The target is a mobilization protein from Bacteroidaceae: MDANNKNVIFALSLRQEISMSNDKELKARIKELEEDLQFYLRRHHQLSSRSRNMKAVVEAEIKRLEEEIKSLGGKLY

The starting design is a 73-residue minibinder: MSNREKRMILKLRLGESTDKIKRLEKKEREVKAANPGATKKLAAIEAQIEATFEIMNSFVDAIAATPKNDEDA

Computed backbone of the complex, before any changes:
Amino acid sequence: MDANNKNVIFALSLRQEISMSNDKELKARIKELEEDLQFYLRRHHQLSSRSRNMKAVVEAEIKRLEEEIKSLGGKLY
Amino acid sequence: MSNREKRMILKLRLGESTDKIKRLEKKEREVKAANPGATKKLAAIEAQIEATFEIMNSFVDAIAATPKNDEDA
């Protein structure tokens, strides 16, 4: 394979790797957000009963996480 | 130290507490997978999680008590 073909194949490989890395990053980000969401949903009562400030933080985080997961999931399609 | 710096440090500490709880929950899952009948060990992990919830709450309350503008003289 000559040098020009190697450069073209490498550039195409790099672009595809960046695209796969971006999709992989989106899926990894969604997974992180889902783990955080499950944490707050599972622990909602235990955390929210500690104080009004903690309840407000937990409820705001659940809403933020649900919205971000929905937004990022839409980008995968 | 400014109120912005105080809030930033408290948010960092809050994040560290959340990360600790996530590690404890991972350990809990691993213990359950290895031995579902390890009720005493699982209860000890839950006690550590509860203690960390207390720490989280103290940081949340401290953030709420810190003024939102950076103009504390």
């Amino acid at each position: 394979m000559d040098a020009n073909n190697k450069n073209v194949i490498f550039a195409l490989s790099l672009r595809q790797e960046i695209s796969m890395s971006n999709d992989k990053e989106l899926k990894a980000r969604i997974k992180e957000l889902e783990e955080d969401l499950q944490f707050y949903l599972r622990r909602h009562h235990q955390l929210s009963s500690r104080s009004r400030n903690m309840k407000a933080v937990v409820e705001a985080e659940i809403k933020r996480l649900e919205e971000e997961i929905k937004s990022l999931g839409g980008k995968l399609y | 130290m400014s109120n912005r710096e105080k809030r930033m440090i408290l948010k960092l500490r809050l994040g560290e507490s959340t990360d600790k709880i996530k590690r404890l929950e991972k350990k809990e899952r691993e213990v359950k997978a290895a031995n579902p009948g390890a009720t005493k060990k699982l209860a000890a992990i839950e006690a550590q999680i509860e203690a960390t919830f207390e720490i989280m709450n103290s940081f949340v309350d401290a953030i709420a008590a810190t003024p939102k503008n950076d103009e504390d003289a």

The site is a mostly helical stretch of the target, with D36, F39 and Y40 at one end, R42, R43, Q46, L47 and R50 in the middle, and S51, N53, M54 and V57 at the other end. The binder's first helix covers the stretch from D36 to R43, and its second runs from F39 to V57. All structures and effects here are computed rather than measured, and rest on a model's assessment of the predicted interface. Each mutant is built on the best design so far, called the reference.

The predicted affinity conferred by F53Q+E54R trails that of the starting design by a wide margin. On the second helix, F53 lies against target F39, R43, Q46, L47 and R50, while E54 forms a salt bridge with that same R50. The mutant cannot be placed reliably. An arginine facing an arginine is a plausible cause, but the ring is removed at the same time.

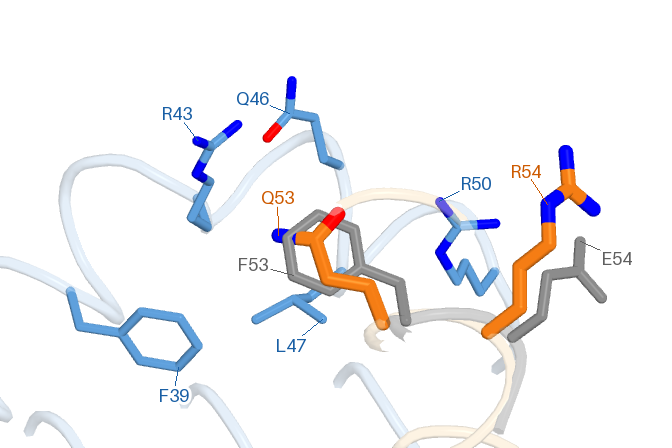
F53Q+E54R beside target F39, R43, Q46, L47 and R50, with old side chains gray, new ones orange and target residues blue. These views use one predicted model apiece and draw its polar contacts as dashes; a bond that most other predictions lack is treated as absent in the text.

M56I+V60Y versus the reference gives the reference a large advantage in predicted binding. Binder M56 and V60 form a mostly hydrophobic patch around target M54, reaching L47 on one side and N53 and V57 on the other. With a branched isoleucine and a bulky tyrosine there, no convincing complex forms, perhaps because the patch needs shape as well as hydrophobicity.

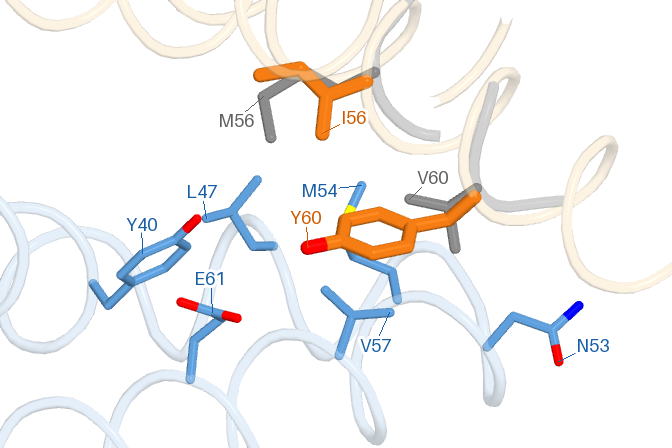
M56I+V60Y with target L47, N53, M54 and V57.

E25D+E54D, when placed in the reference, shifts predicted binding strongly for the better. Each acid loses a methylene and keeps its partners: D25 rests on target F39 and bridges R42 and R43, and D54 bridges target R50. Elsewhere, binder K22, R29 and E46 gain contacts with target Y40, R42 and Q46, respectively. Shorter acids may let the helices settle closer, though neither swap can be credited alone. This mutant becomes the reference.

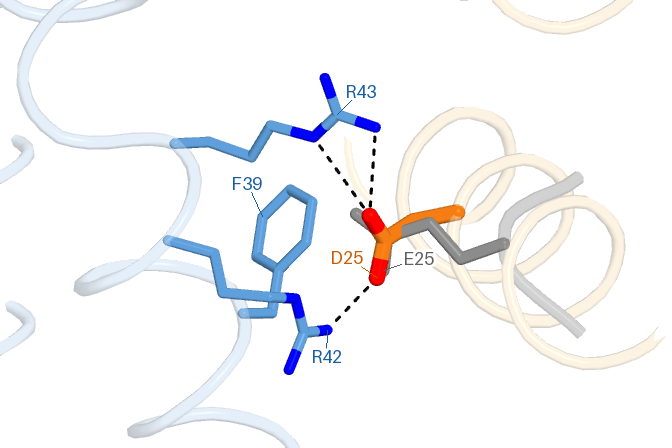
E25D with target F39, R42 and R43.

K22E+E46T appears highly detrimental to modelled binding. In the reference, K22 pairs with target D36 and lies along F39 and Y40, while E46 holds target R43 and Q46. The swaps set an acid opposite an acid and remove a partner for the arginine, either of which could explain why the mutant finds no dependable position.

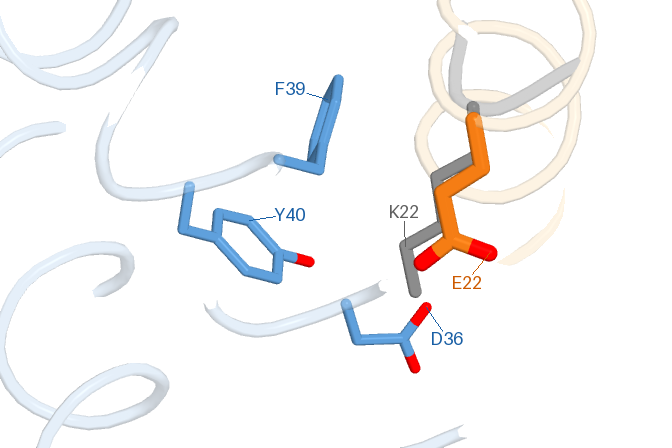
K22E with target D36, F39 and Y40.

The takeaway for K22E+D25G is that predicted binding deteriorates sharply. Besides reversing the charge facing target D36, it removes the carboxylate spanning target R42 and R43, and glycine may also loosen the first helix. The docking is too uncertain to assign new contacts.

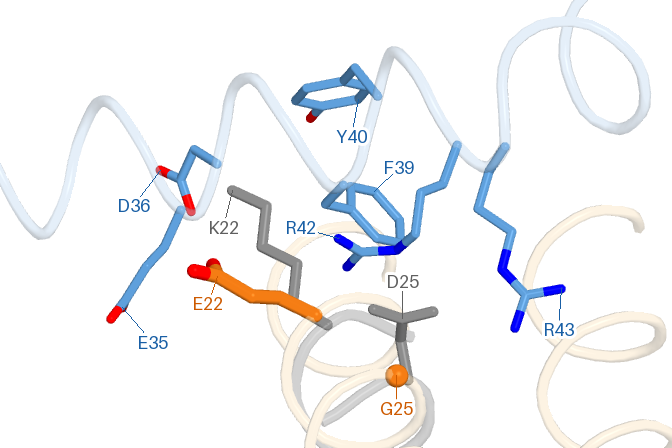
K22E+D25G with target D36, F39, Y40, R42 and R43.

The computed affinity of R29W+A64Y falls below that of the reference. Binder R29 leans on target R42 despite their like charges, whereas W29 finds no steady partner. A64 only grazes target N53, and Y64 reaches target N4, V8, N53 and V57 and hydrogen-bonds to N5. That wider footprint does not add up to a gain for the pair.

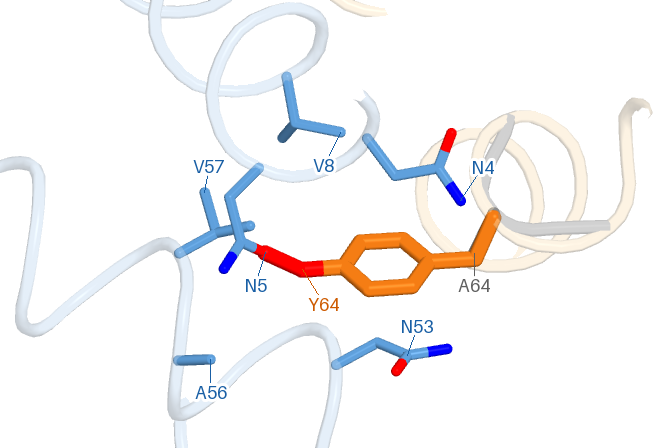
A64Y with target N4, N5, V8, N53 and V57.

Between T18Y+N57G and the reference, predicted binding favors the reference. Where T18 just brushes target Y40, Y18 meets F39 and Y40 and hydrogen-bonds to D36. But G57 gives up the asparagine's hydrogen bond to target S51 and nearly all its packing against R50 and M54. Binder K22, E50 and V60 each lose a contact too, suggesting a disturbance along both helices.

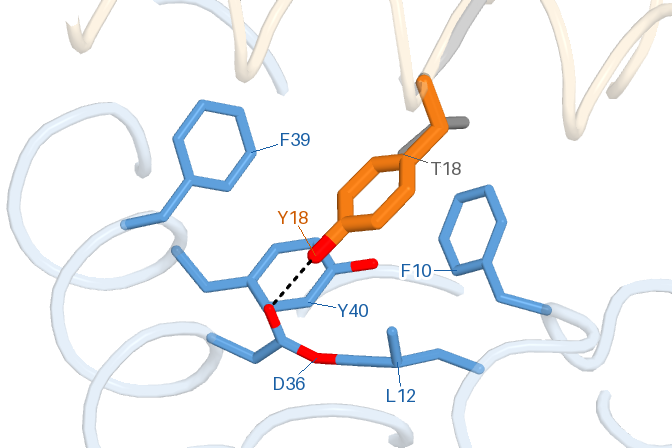
T18Y with target D36, F39 and Y40.

Putting F53Q+D54L into the reference shifts modelled binding favorably. Q53 replaces the ring's broad packing with hydrogen bonds to target Q46 and R50 while staying against L47, and L54 trades a salt bridge for packing on target R50. Binder E46 and E50 lose hydrogen bonds, yet the pair comes out ahead and is carried forward. Since F53Q also appears in the first mutant, that loss probably owes more to E54R or to the earlier background than to glutamine itself.

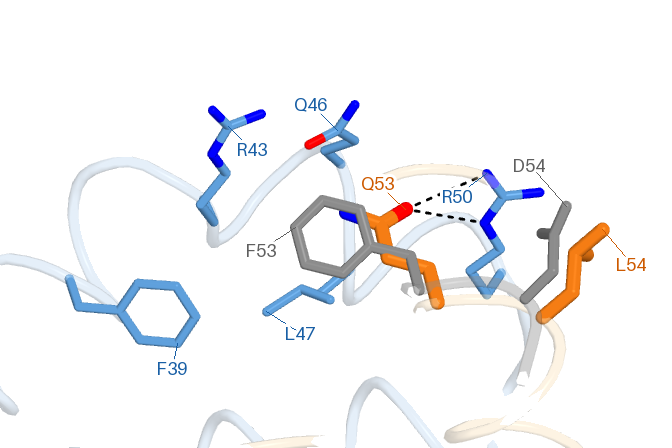
F53Q+D54L with target Q46, L47 and R50.

T18W+Q53L looks very damaging to predicted binding. W18 covers target F39 and Y40, which threonine hardly reaches, but binder K22 comes off Y40 and binder R29 off target R42. L53 keeps only target L47, and its side chain cannot make the glutamine's hydrogen bonds, which may be part of the cost.

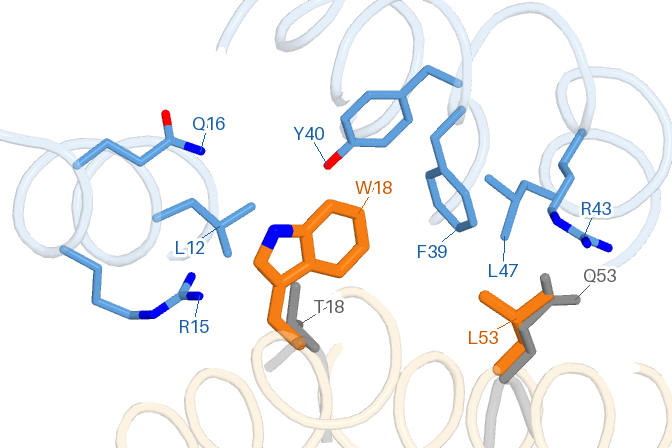
T18W+Q53L with target F39, Y40 and L47.

For I21W+Q53Y, the upshot is a steep fall in expected binding. I21, on the first helix, touches only target F39, and tryptophan extends that to Q46 and L47. Y53 lies against target L47, R50 and M54 without the glutamine's hydrogen bonds, and binder L54 loses its hold on R50. Two large rings may crowd the middle of the interface.

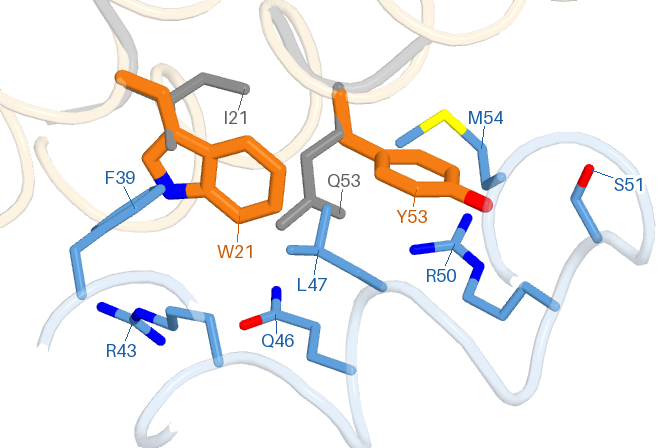
I21W+Q53Y with target F39, Q46, L47, R50 and M54.

The affinity predicted for K22H+D61Q lags far behind that of the reference, and the binder has no trustworthy placement. Histidine is shorter than lysine and mostly neutral, so it is probably a poor partner for target D36. The other swap alters the residue that hydrogen-bonds to target N53, so both ends of the interface change together.

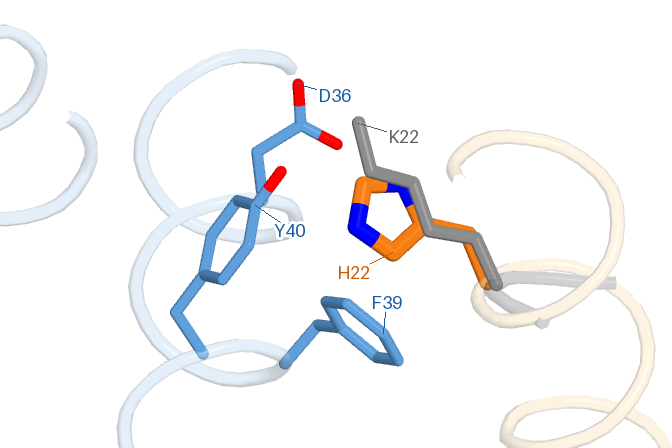
K22H with target D36, F39 and Y40.

D25E+R29E against the reference is a heavy loss in computed binding, with no reliable complex to inspect. Both original residues contact target R42, and D25 also engages F39 and R43. Charge alone would favor an acid at binder position 29, and the starting design docks with E25, so the contacts do not explain a loss this large.

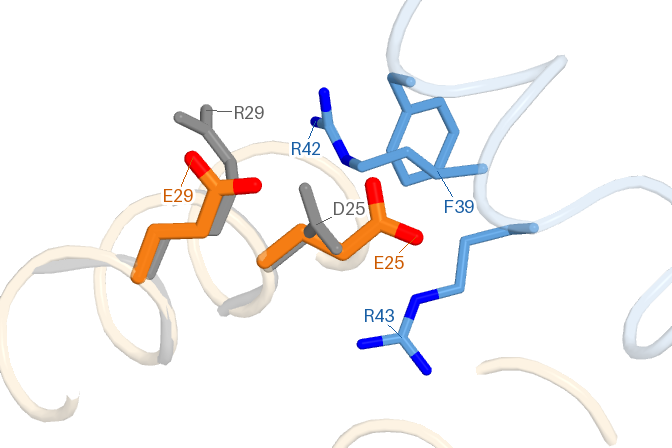
D25E+R29E with target F39, R42 and R43.

E50L+Q53F, introduced into the reference, moves predicted binding far downward. Binder E50 forms a salt bridge with target R50, whereas L50 has no lasting contact. F53 sits against target L47, R50 and M54 but offers no hydrogen bonds. Target R50 thus loses two polar partners at once, a likely source of the penalty.

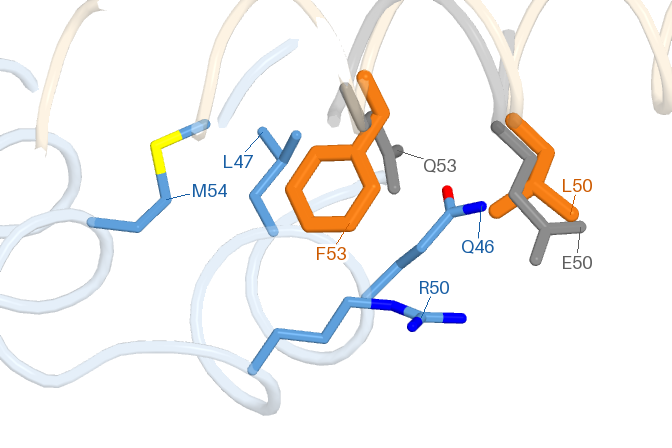
E50L+Q53F with target Q46, L47, R50 and M54.

E28D+E46I appears severely detrimental to binding in the model. Binder E28 and E46 converge on target R43 from separate helices. One swap shortens an acid and the other removes one, and the binder's position becomes uncertain. This suggests that the acids around R43 matter, as does the earlier mutant containing E46T.

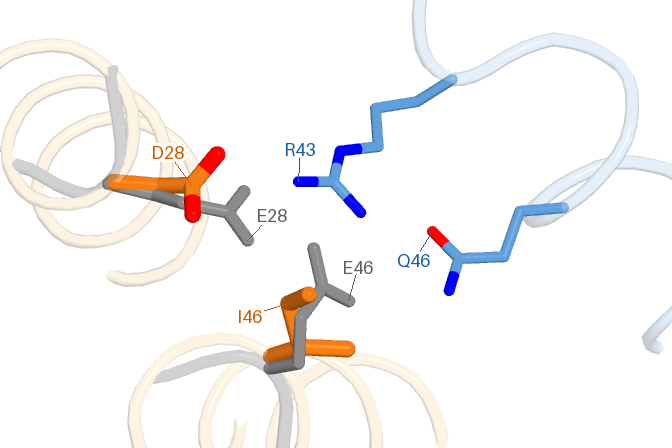
E28D+E46I with target R43 and Q46.

The verdict on D25R+N57F is that predicted binding worsens greatly. R25 puts a positive charge where aspartate bridges target R42 and R43, and F57 puts a ring where asparagine fits against target R50 and M54 and bonds to S51. Repulsion and crowding are both plausible, but there is no credible docking to tell them apart.

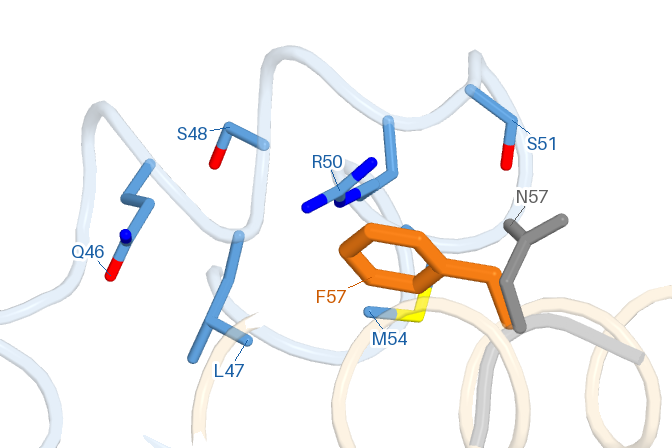
N57F with target R50, S51 and M54.

The modelled affinity conferred by I21L+N57L roughly equals that of the reference, which stays in place. L21 touches target F39 as isoleucine does, and L57 keeps the packing on target R50 and M54 without the hydrogen bond to S51. Binder Q53 gains packing on R50 as L54 loses it. The bond from position 57 therefore seems dispensable here, provided the space is filled.

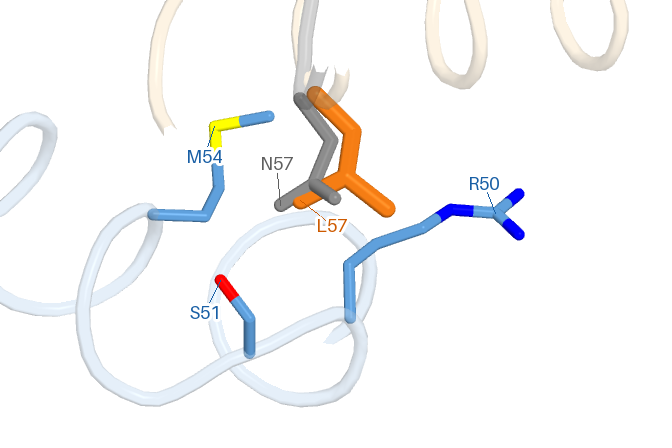
N57L with target R50, S51 and M54.

Q53F+N57D versus the reference leaves the predicted advantage with the reference. D57 gains a salt bridge to target R50 but lets go of S51 and M54. F53 packs against target L47 and R50 in place of hydrogen bonding, and binder L54 again loses its contact. An extra charge pair is apparently not enough to cover those losses.

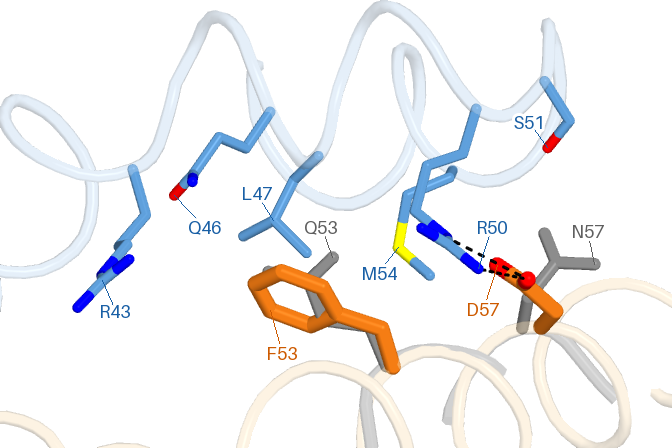
Q53F+N57D with target Q46, L47, R50, S51 and M54.

K22V+D61R, placed in the reference, shifts expected binding sharply for the worse. Valine cannot reproduce the lysine's salt bridge with target D36, and arginine replaces a short acid that bonds to target N53 with a long cation. As with every other mutant lacking K22, the model cannot settle on a complex.

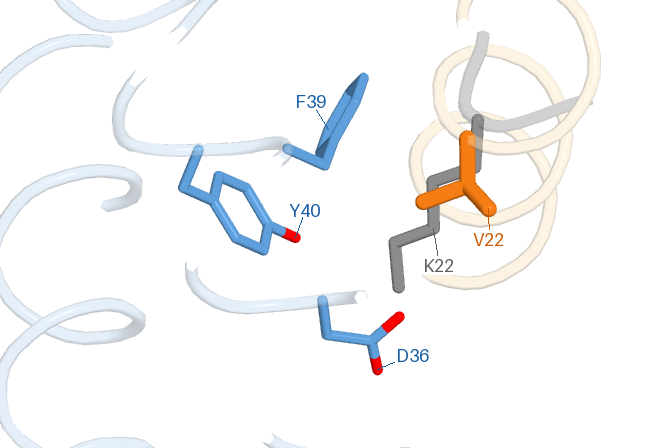
K22V with target D36, F39 and Y40.

I21A+D61E appears beneficial to predicted binding, and both swaps are kept. A21 still touches target F39 despite its size. Where D61 bonds only to target N53, the longer E61 bonds to both S51 and N53 and also lies against N53. Binder E46 and M56 regain target Q46 and L47, while K22 and Q53 lose packing on target Y40 and Q46. The glutamate's reach is an attractive explanation, but the smaller residue at 21 may also help the helices seat.

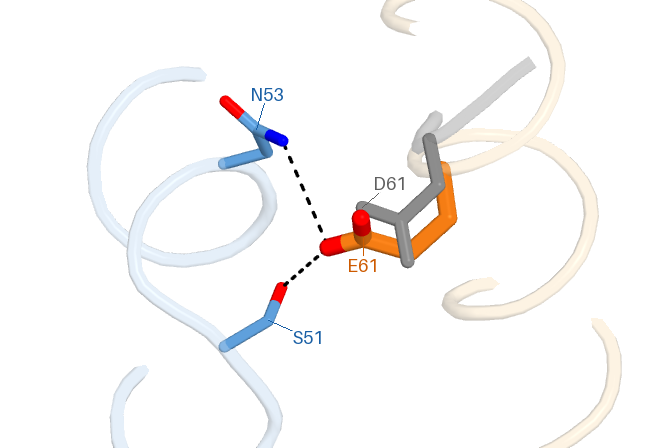
D61E with target S51 and N53.

That mutant is the best design of the series. It differs from the start by I21A+E25D+F53Q+E54L+D61E and is predicted to bind far better, with a confidently modelled interface.

Its sequence is: MSNREKRMILKLRLGESTDKAKRLDKKEREVKAANPGATKKLAAIEAQIEATQLIMNSFVEAIAATPKNDEDA

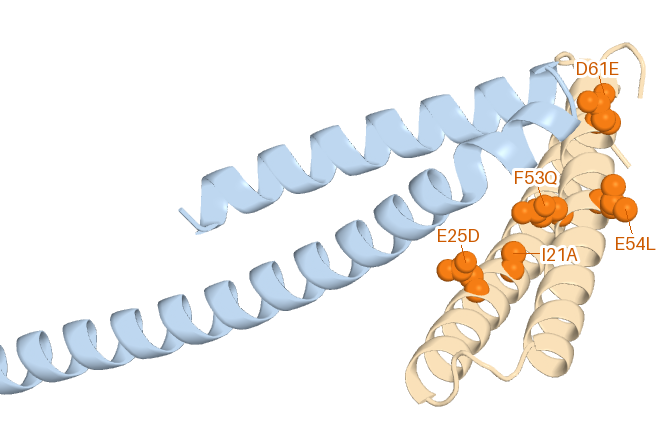
The whole final complex, with the target pale blue, the binder pale orange and side chains that differ from the start as orange spheres.

The predictions favor a binder that matches the target's charges with side chains of modest size, though the swaps all come in pairs and each position's role is an inference. On the first helix, that means lysine at 22 for target D36, a small or aliphatic residue at 21 against target F39, and aspartate at 25 for target R42 and R43. Glutamates at binder positions 28 and 46 complete the set of acids around R43.

Along the second helix, the favored combination is glutamine at 53, hydrogen-bonding to target Q46, and leucine at 54 against target R50, with binder E50 retained. Position 57 takes asparagine or leucine to pack on target R50 and M54, binder M56 and V60 cover target L47, M54 and V57, and glutamate at 61 reaches target S51 and N53. The predictions argue against replacing K22, stripping acids from around the target's arginines, placing arginine at binder positions 25, 54 or 61, putting glycine in the contact helices, and adding large aromatic rings simply to touch more surface.